# Fitting a minibinder to a plant TPM domain

We begin on the surface that the binder covers: an exposed strand edge, a neighboring helix rich in lysine and arginine, and a hydrophobic patch bordered by loops. It belongs to our target, a TPM domain-containing protein from green plants.

The target sequence: MLTSAAAAVLSVSMLAGGVSPAEARPAGVNRPELLPKRFARVIDVAGFLSEGQEKRLEKDLERLEDDTGYKLRVLAQNYPETPGLAVRDFWKVDDRSIVFVADPSLGGNILNFNVGAEVDLNVPKSFWSRLSGKYGNKFFWQEKGEDASIEAAVIAIDTCLREPPGPRACANIQ

The starting minibinder, 74 residues long: MSKTLKAKLEALPNDFDPDMEFFALTFFDEDGKRPFSWIMAEGVLEPVLEWYVGDDEYEYEIDEDGNVEIRIIN

Folding the sequences together gives this model.
Amino acid sequence: MLTSAAAAVLSVSMLAGGVSPAEARPAGVNRPELLPKRFARVIDVAGFLSEGQEKRLEKDLERLEDDTGYKLRVLAQNYPETPGLAVRDFWKVDDRSIVFVADPSLGGNILNFNVGAEVDLNVPKSFWSRLSGKYGNKFFWQEKGEDASIEAAVIAIDTCLREPPGPRACANIQ
Amino acid sequence: MSKTLKAKLEALPNDFDPDMEFFALTFFDEDGKRPFSWIMAEGVLEPVLEWYVGDDEYEYEIDEDGNVEIRIIN
């Protein structure tokens, strides 16, 4: 019937759609007023995390950063209610930063990752997509809760970032 | 003066959710240094672009090789 090579090329083009986004978009994106007054590594605009969970995650991210030098930052939101690009200045995002955006409103997978160049060099991109597939899928977070997806992802990232760099680094996602 | 952003879109493997497609969108600066990548599921492209363009109007095009050009109209 059809060749696989032709289907693969069309799939990439079709996914992007080539659509010009001239249509109206939701008000309220890029809202820096949603940022906290004081520095925090975890920003929960959506209210997915209890105060205790936020404090525990904050401590875990601080310890990870102290131990590895990687800056993991967590933003829990519901698009279009987002501080948006303002988090990059707020967190001083750099080449060793990972901005983890948890948002269930963006197509059914809650886990999205923005990674800096040094992270890209040391962690295969497939780690992030496989992590999203495992703990970000709709059946997981609808059954276990958004907080469970967030906590599972942070644990997996912490484990991955503490492994020595190499071709097999971050191959296992528990 | 118009502003143009350039990125590369590439499909990523996923062995845990076969019904979902995942992508990397990698932005490049003028010198090709210090790229940042988004790893995201299908349907997240426009919200991510809106992070970079803010409230400005924009258009984008994606070619057969996954090259993305974003043109900011205002």

Structures and binding changes alike are computational predictions, and no measurement has confirmed them. Each step edits the running best, initially the starting design, and is compared with it. Edited residues always belong to the binder.

## 1. Positions 34 and 59

We try Arg34 to Tyr and Glu59 to Thr. The loop arginine forms a salt bridge with target Asp95, while the strand glutamate grazes target Ser20.

Predicted binding stays level, so we keep neither. Tyr34 rests against Asp95 and Thr59 against target Val19, suggesting that the salt bridge is replaceable.

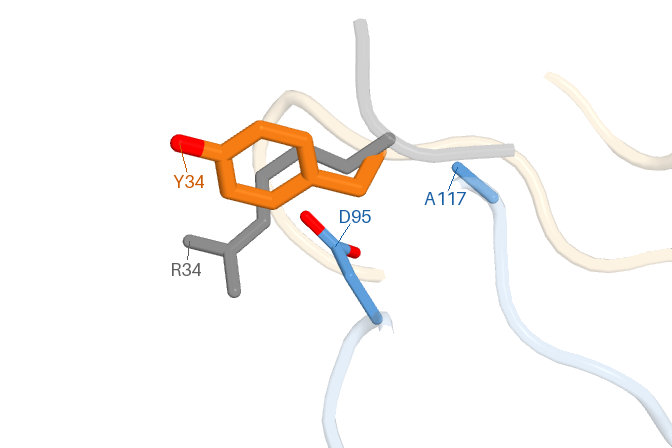
Arg34 to Tyr near target Asp95 and Ala117, with the old side chain gray, the new one orange and target residues blue. Each close-up shows one of several predicted models, with close polar atoms joined by dashes; the text counts only contacts that most of the models share.

## 2. Positions 20 and 44

Next come Met20 to Arg, in a loop brushing target Gly107, and Val44 to Ile, in the helix against target Leu106.

No change in affinity is expected. Arg20 hydrogen-bonds to the Gly107 backbone and Ile44 still meets Leu106, where either branched side chain seems adequate.

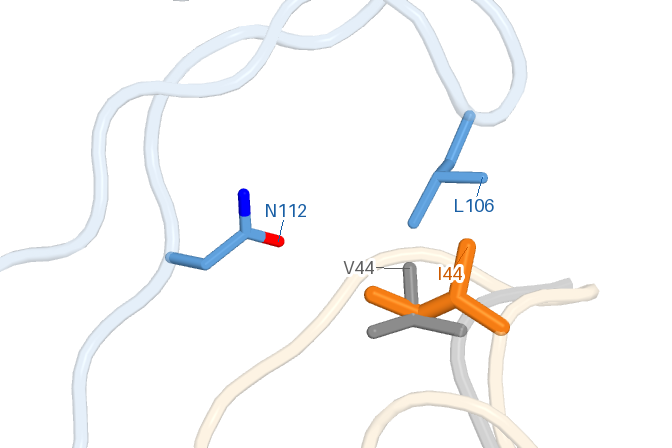
Val44 to Ile beside target Leu106 and Asn112.

## 3. Positions 59 and 64

Now take Glu59 to Asn and Glu64 to Leu. Glu59 skims target Ser20, and Glu64, in a loop, has no lasting partner.

The pair is expected neither to help nor to hurt. Asn59 makes no stable contact and Leu64 only brushes target Ser4 and Ala5, so both look peripheral.

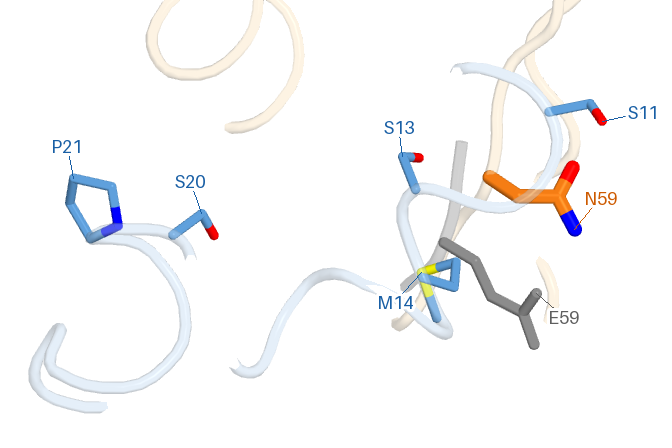
Glu59 to Asn near target Ser20 and Pro21.

## 4. Positions 55 and 64

Here we have Asp55 to Trp and Glu64 to Asp. Only Asp55 engages the target, hydrogen-bonding to Arg25 through its loop backbone.

Predicted affinity holds steady. Trp55 loses that bond and merely grazes target Arg25 and Val29, while Asp64 stays free. Neighboring binder residues may hold the arginine well enough.

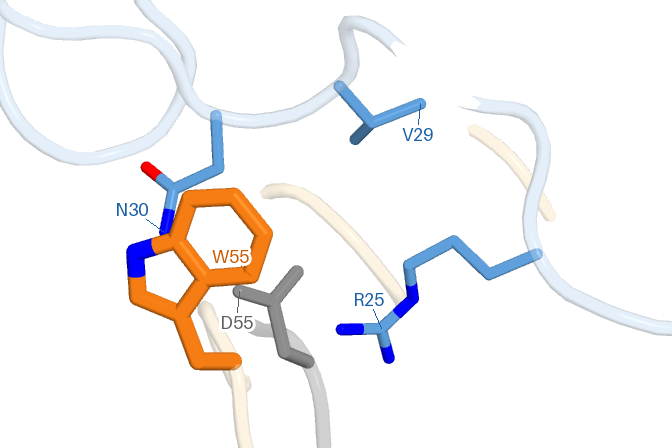
Asp55 to Trp near target Arg25, Val29 and Asn30.

## 5. Positions 38 and 51

Consider Trp38 to Ser and Trp51 to Ile. From its strand, Trp38 lies against target Val101, Phe113 and Asn114. From the helix, Trp51 meets target Leu75, Gly84, Val87 and Val101.

This is predicted to impair binding severely, and we discard it. No reliable bound arrangement emerges. Smaller side chains probably leave the hydrophobic patch unfilled, though we cannot say which loss matters more.

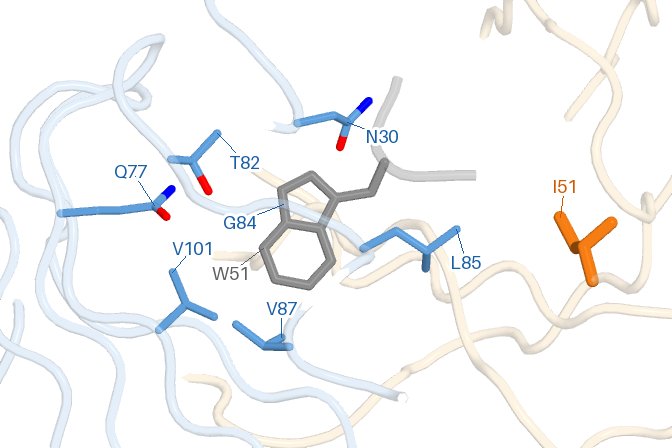
Trp51 to Ile, overlaid on the earlier design's pose, near target Gly84, Val87 and Val101.

## 6. Positions 45 and 64

We turn to Leu45 to Ile, in the helix, and Glu64 to Val. Neither original residue holds on to the target.

Binding is predicted to be unchanged. The replacements also stay clear, which probably explains the indifference.

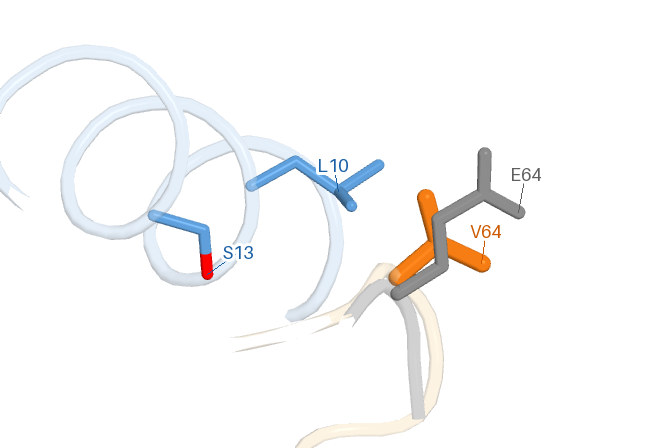
Glu64 to Val near target Leu10 and Ser13.

## 7. Positions 15 and 58

The edits are Asp15 to Glu and Tyr58 to Phe. The loop aspartate pairs with target Arg130, and the strand tyrosine leans on target Pro21 and Arg25.

Expected affinity is similar, and the starting design remains the running best. Glu15 keeps the salt bridge, so either acid apparently serves. Phe58 only skims Arg25, and binder Trp51 shifts from target Leu75 and Val101 toward Arg88.

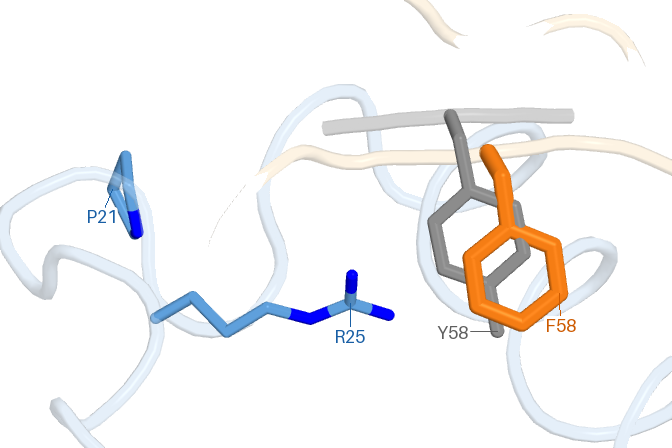
Tyr58 to Phe beside target Pro21 and Arg25.

## 8. Positions 35 and 37

Now come Pro35 to Leu and Ser37 to Thr, on the strand that pairs with the target's edge. Their backbones bond to target Ala117 and Val115, respectively, and Ser37 also hydrogen-bonds to target Asn114 and Asp120.

Together they are expected to enhance affinity greatly, giving a new running best. Thr37 keeps the Val115 and Asp120 bonds, while Leu35 only brushes Ala117 and its surroundings. Binder Arg34 switches from target Asp95 to Asp120, and binder Glu10 reaches target Lys125. Both new residues suit strands and may steady this one, but we cannot divide the credit.

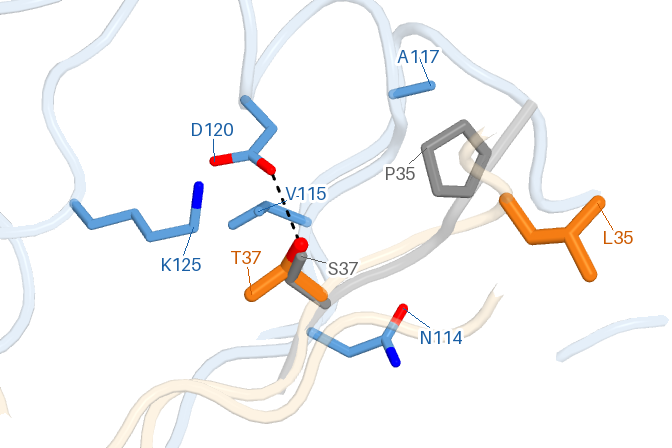
Pro35 to Leu and Ser37 to Thr near target Val115, Ala117 and Asp120.

## 9. Positions 40 and 52

We make Met40 to Phe and Tyr52 to Gln. The strand methionine grazes target Asn112, while the helix tyrosine rests on target Leu85 and hydrogen-bonds to Asn114.

The combination is predicted to improve binding and becomes the running best. Phe40 and Gln52 touch those same residues only lightly, so their contacts do not explain the gain. Binder Leu35 acquires a backbone bond with target Ala117, perhaps reflecting better strand seating.

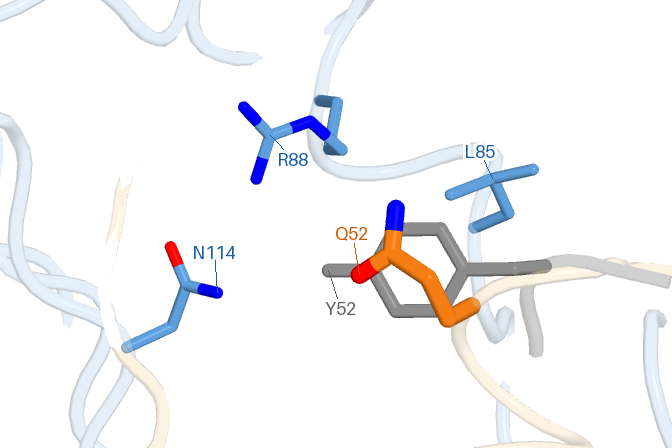
Tyr52 to Gln near target Leu85, Arg88 and Asn114.

## 10. Positions 47 and 61

Next are Pro47 to Val, in the helix against target Leu106, and Glu61 to Thr, at a strand position with no regular partner.

Predicted binding hardly moves, and neither is kept. Val47 adds target Tyr79 and Thr61 reaches target Val19, but these contacts may be too exposed to matter.

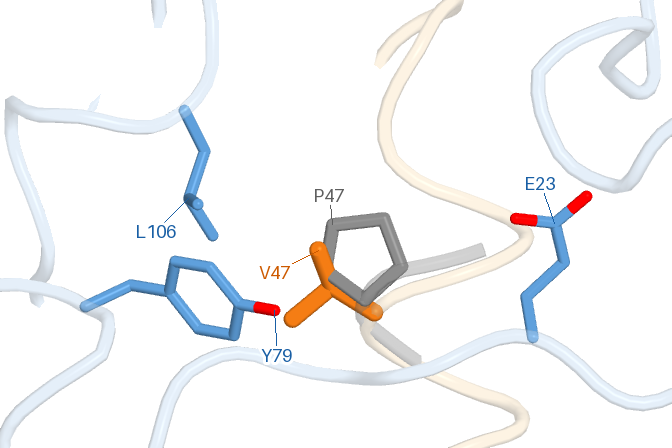
Pro47 to Val beside target Tyr79 and Leu106.

## 11. Positions 11 and 36

Take two strand edits, Ala11 to Pro and Phe36 to Thr. Ala11 is clear of the target, while Phe36 lies on target Arg88.

They are expected to leave affinity as it is. Pro11 stays clear, and Thr36 hydrogen-bonds to target Asn114 and the Val115 backbone. These bonds may offset the lost ring and binder Leu35's lost bond to target Ala117.

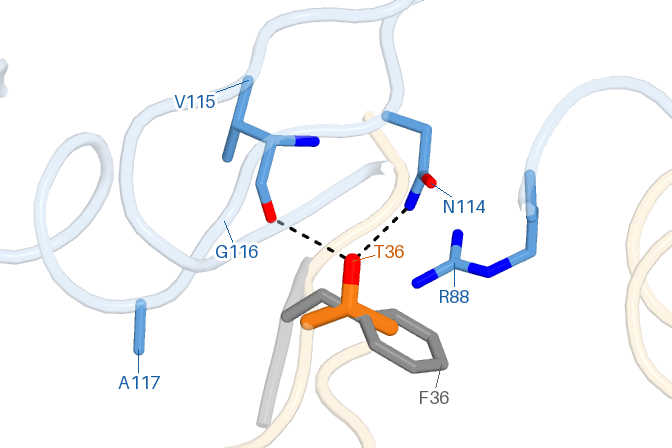
Phe36 to Thr near target Arg88, Asn114 and Val115.

## 12. Positions 10 and 42

Here are Glu10 to Pro and Glu42 to Asp. Glu10, in the first strand, rests against target Lys125, and loop residue Glu42 has no persistent contact.

The pair is expected to hurt badly and is dropped. The complex cannot be modelled with confidence. Proline lacks a backbone amide hydrogen and may disrupt the strand here, although it was tolerated next door and Asp42 could also be responsible.

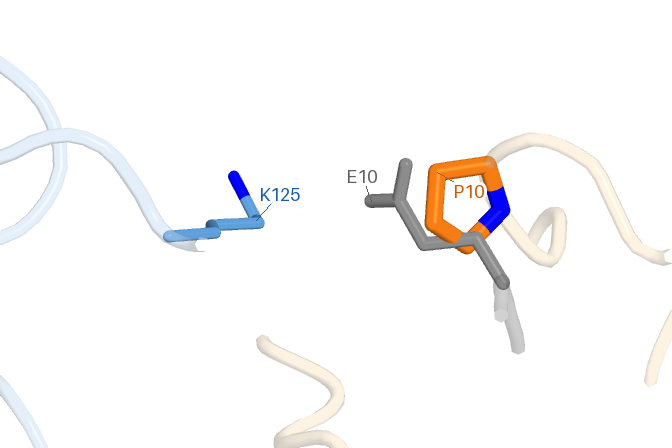
Glu10 to Pro, overlaid on the earlier design's pose, near target Lys125.

## 13. Positions 21 and 37

We try Glu21 to Thr, in a loop without target contact, and Thr37 to Ser, where threonine bonds to target Val115 and Asp120.

Binding is predicted to stay comparable. Thr21 remains free and Ser37 keeps both bonds, suggesting that the hydroxyl matters more than the methyl. Binder Glu10 and Arg34 release target Lys125 and Asp120, so those contacts look dispensable.

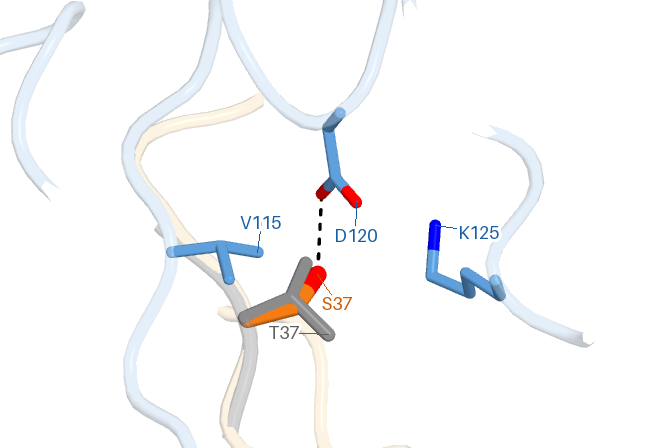
Thr37 to Ser near target Val115, Asp120 and Lys125.

## 14. Positions 50 and 58

Now consider Glu50 to Asp and Tyr58 to Arg. Both originals lean on target Arg25, and Glu50, from the helix, hydrogen-bonds to target Tyr79.

We expect no net effect on affinity. Asp50 keeps that bond and forms a salt bridge with Arg25, while Arg58 brings positive charge alongside. Attraction and repulsion may cancel.

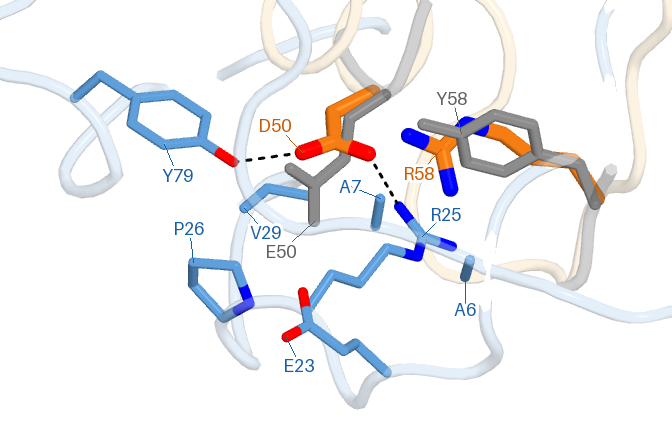
Glu50 to Asp and Tyr58 to Arg around target Arg25, Val29 and Tyr79.

## 15. Positions 50 and 62

The edits are Glu50 to Phe, at the contact with target Arg25 and Tyr79, and Ile62 to Arg, at an unengaged strand position.

Again, predicted binding is level. Phe50 spreads over target Ala24, Arg25 and Pro26, and Arg62 meets target Leu10. Packing may substitute for the lost hydrogen bond.

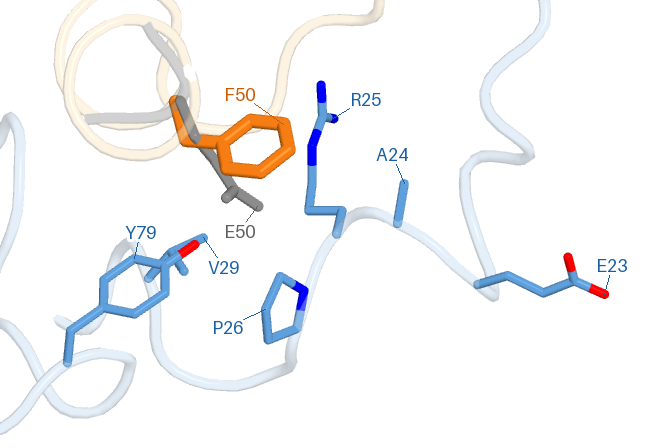
Glu50 to Phe near target Ala24, Arg25, Pro26 and Tyr79.

## 16. Positions 36 and 62

We make Phe36 to Ser, at the ring touching target Arg88, and Ile62 to Val, off the interface.

Neither gain nor loss of affinity is expected. Val62 stays free, and Ser36 bonds to target Asn114, as threonine did. Binder Trp51 picks up Arg88, possibly covering for the missing ring.

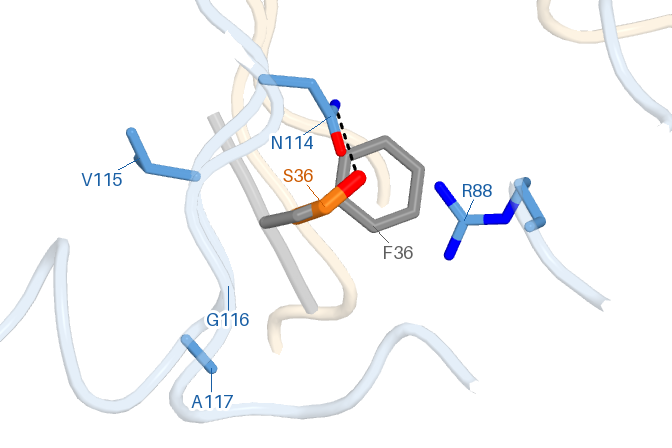
Phe36 to Ser near target Arg88 and Asn114.

## 17. Positions 61 and 62

Here we pair Glu61 to Ser with Ile62 to Val, strand neighbors that lack stable target contacts.

Predicted binding is essentially the same, so the running best stands. Ser61 has no partner and Val62 just brushes target Ser13, probably too little to matter.

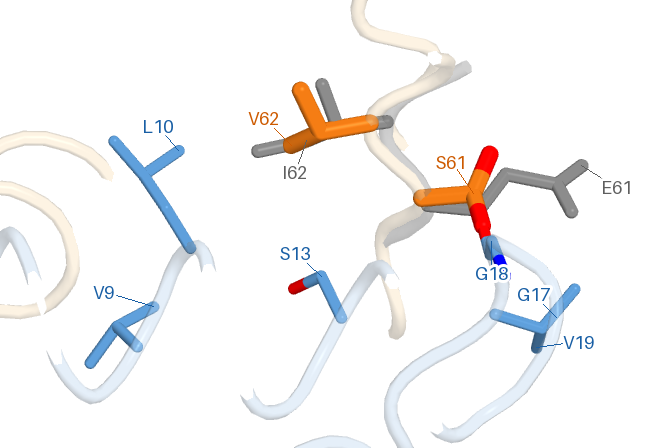
Glu61 to Ser and Ile62 to Val near target Ser13 and Val19.

## What this target wants

The overall best comes from step 9, carrying Pro35 to Leu, Ser37 to Thr, Met40 to Phe and Tyr52 to Gln. It is predicted to bind far better than the start, with a confidently modelled interface.

Its sequence: MSKTLKAKLEALPNDFDPDMEFFALTFFDEDGKRLFTWIFAEGVLEPVLEWQVGDDEYEYEIDEDGNVEIRIIN

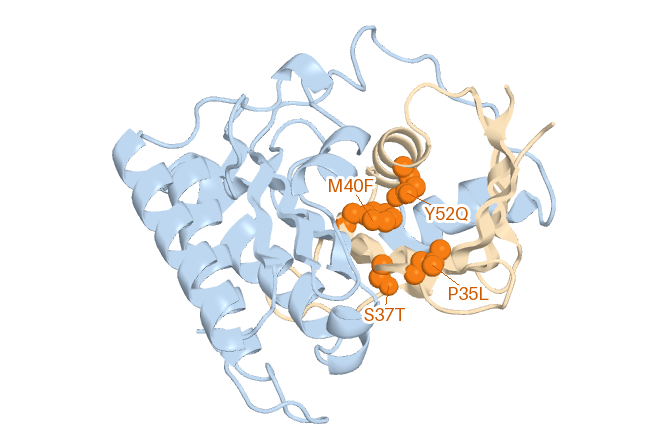
The final complex, with the target pale blue, the binder pale orange and side chains that differ from the start as orange spheres.

The predictions favor a binder strand whose residues 35, 37 and 39 pair, backbone to backbone, with target Ala117, Val115 and Phe113. They favor leucine at 35, a small hydroxyl at 37 for target Asp120, and tryptophans at 38 and 51 over the hydrophobic patch. Phe40 and Gln52 are favored as a pair.

On the flanks, the models retain an acid at binder position 15 for target Arg130, Phe16 and Phe22 against the target helix, and a branched hydrophobic residue at 44 for target Leu106. Binder positions 36, 50 and 58 accept varied chemistry, and edits from 59 to 64 bring no evident gain. The predictions argue against shrinking both tryptophans together, and against combining proline at 10 with aspartate at 42.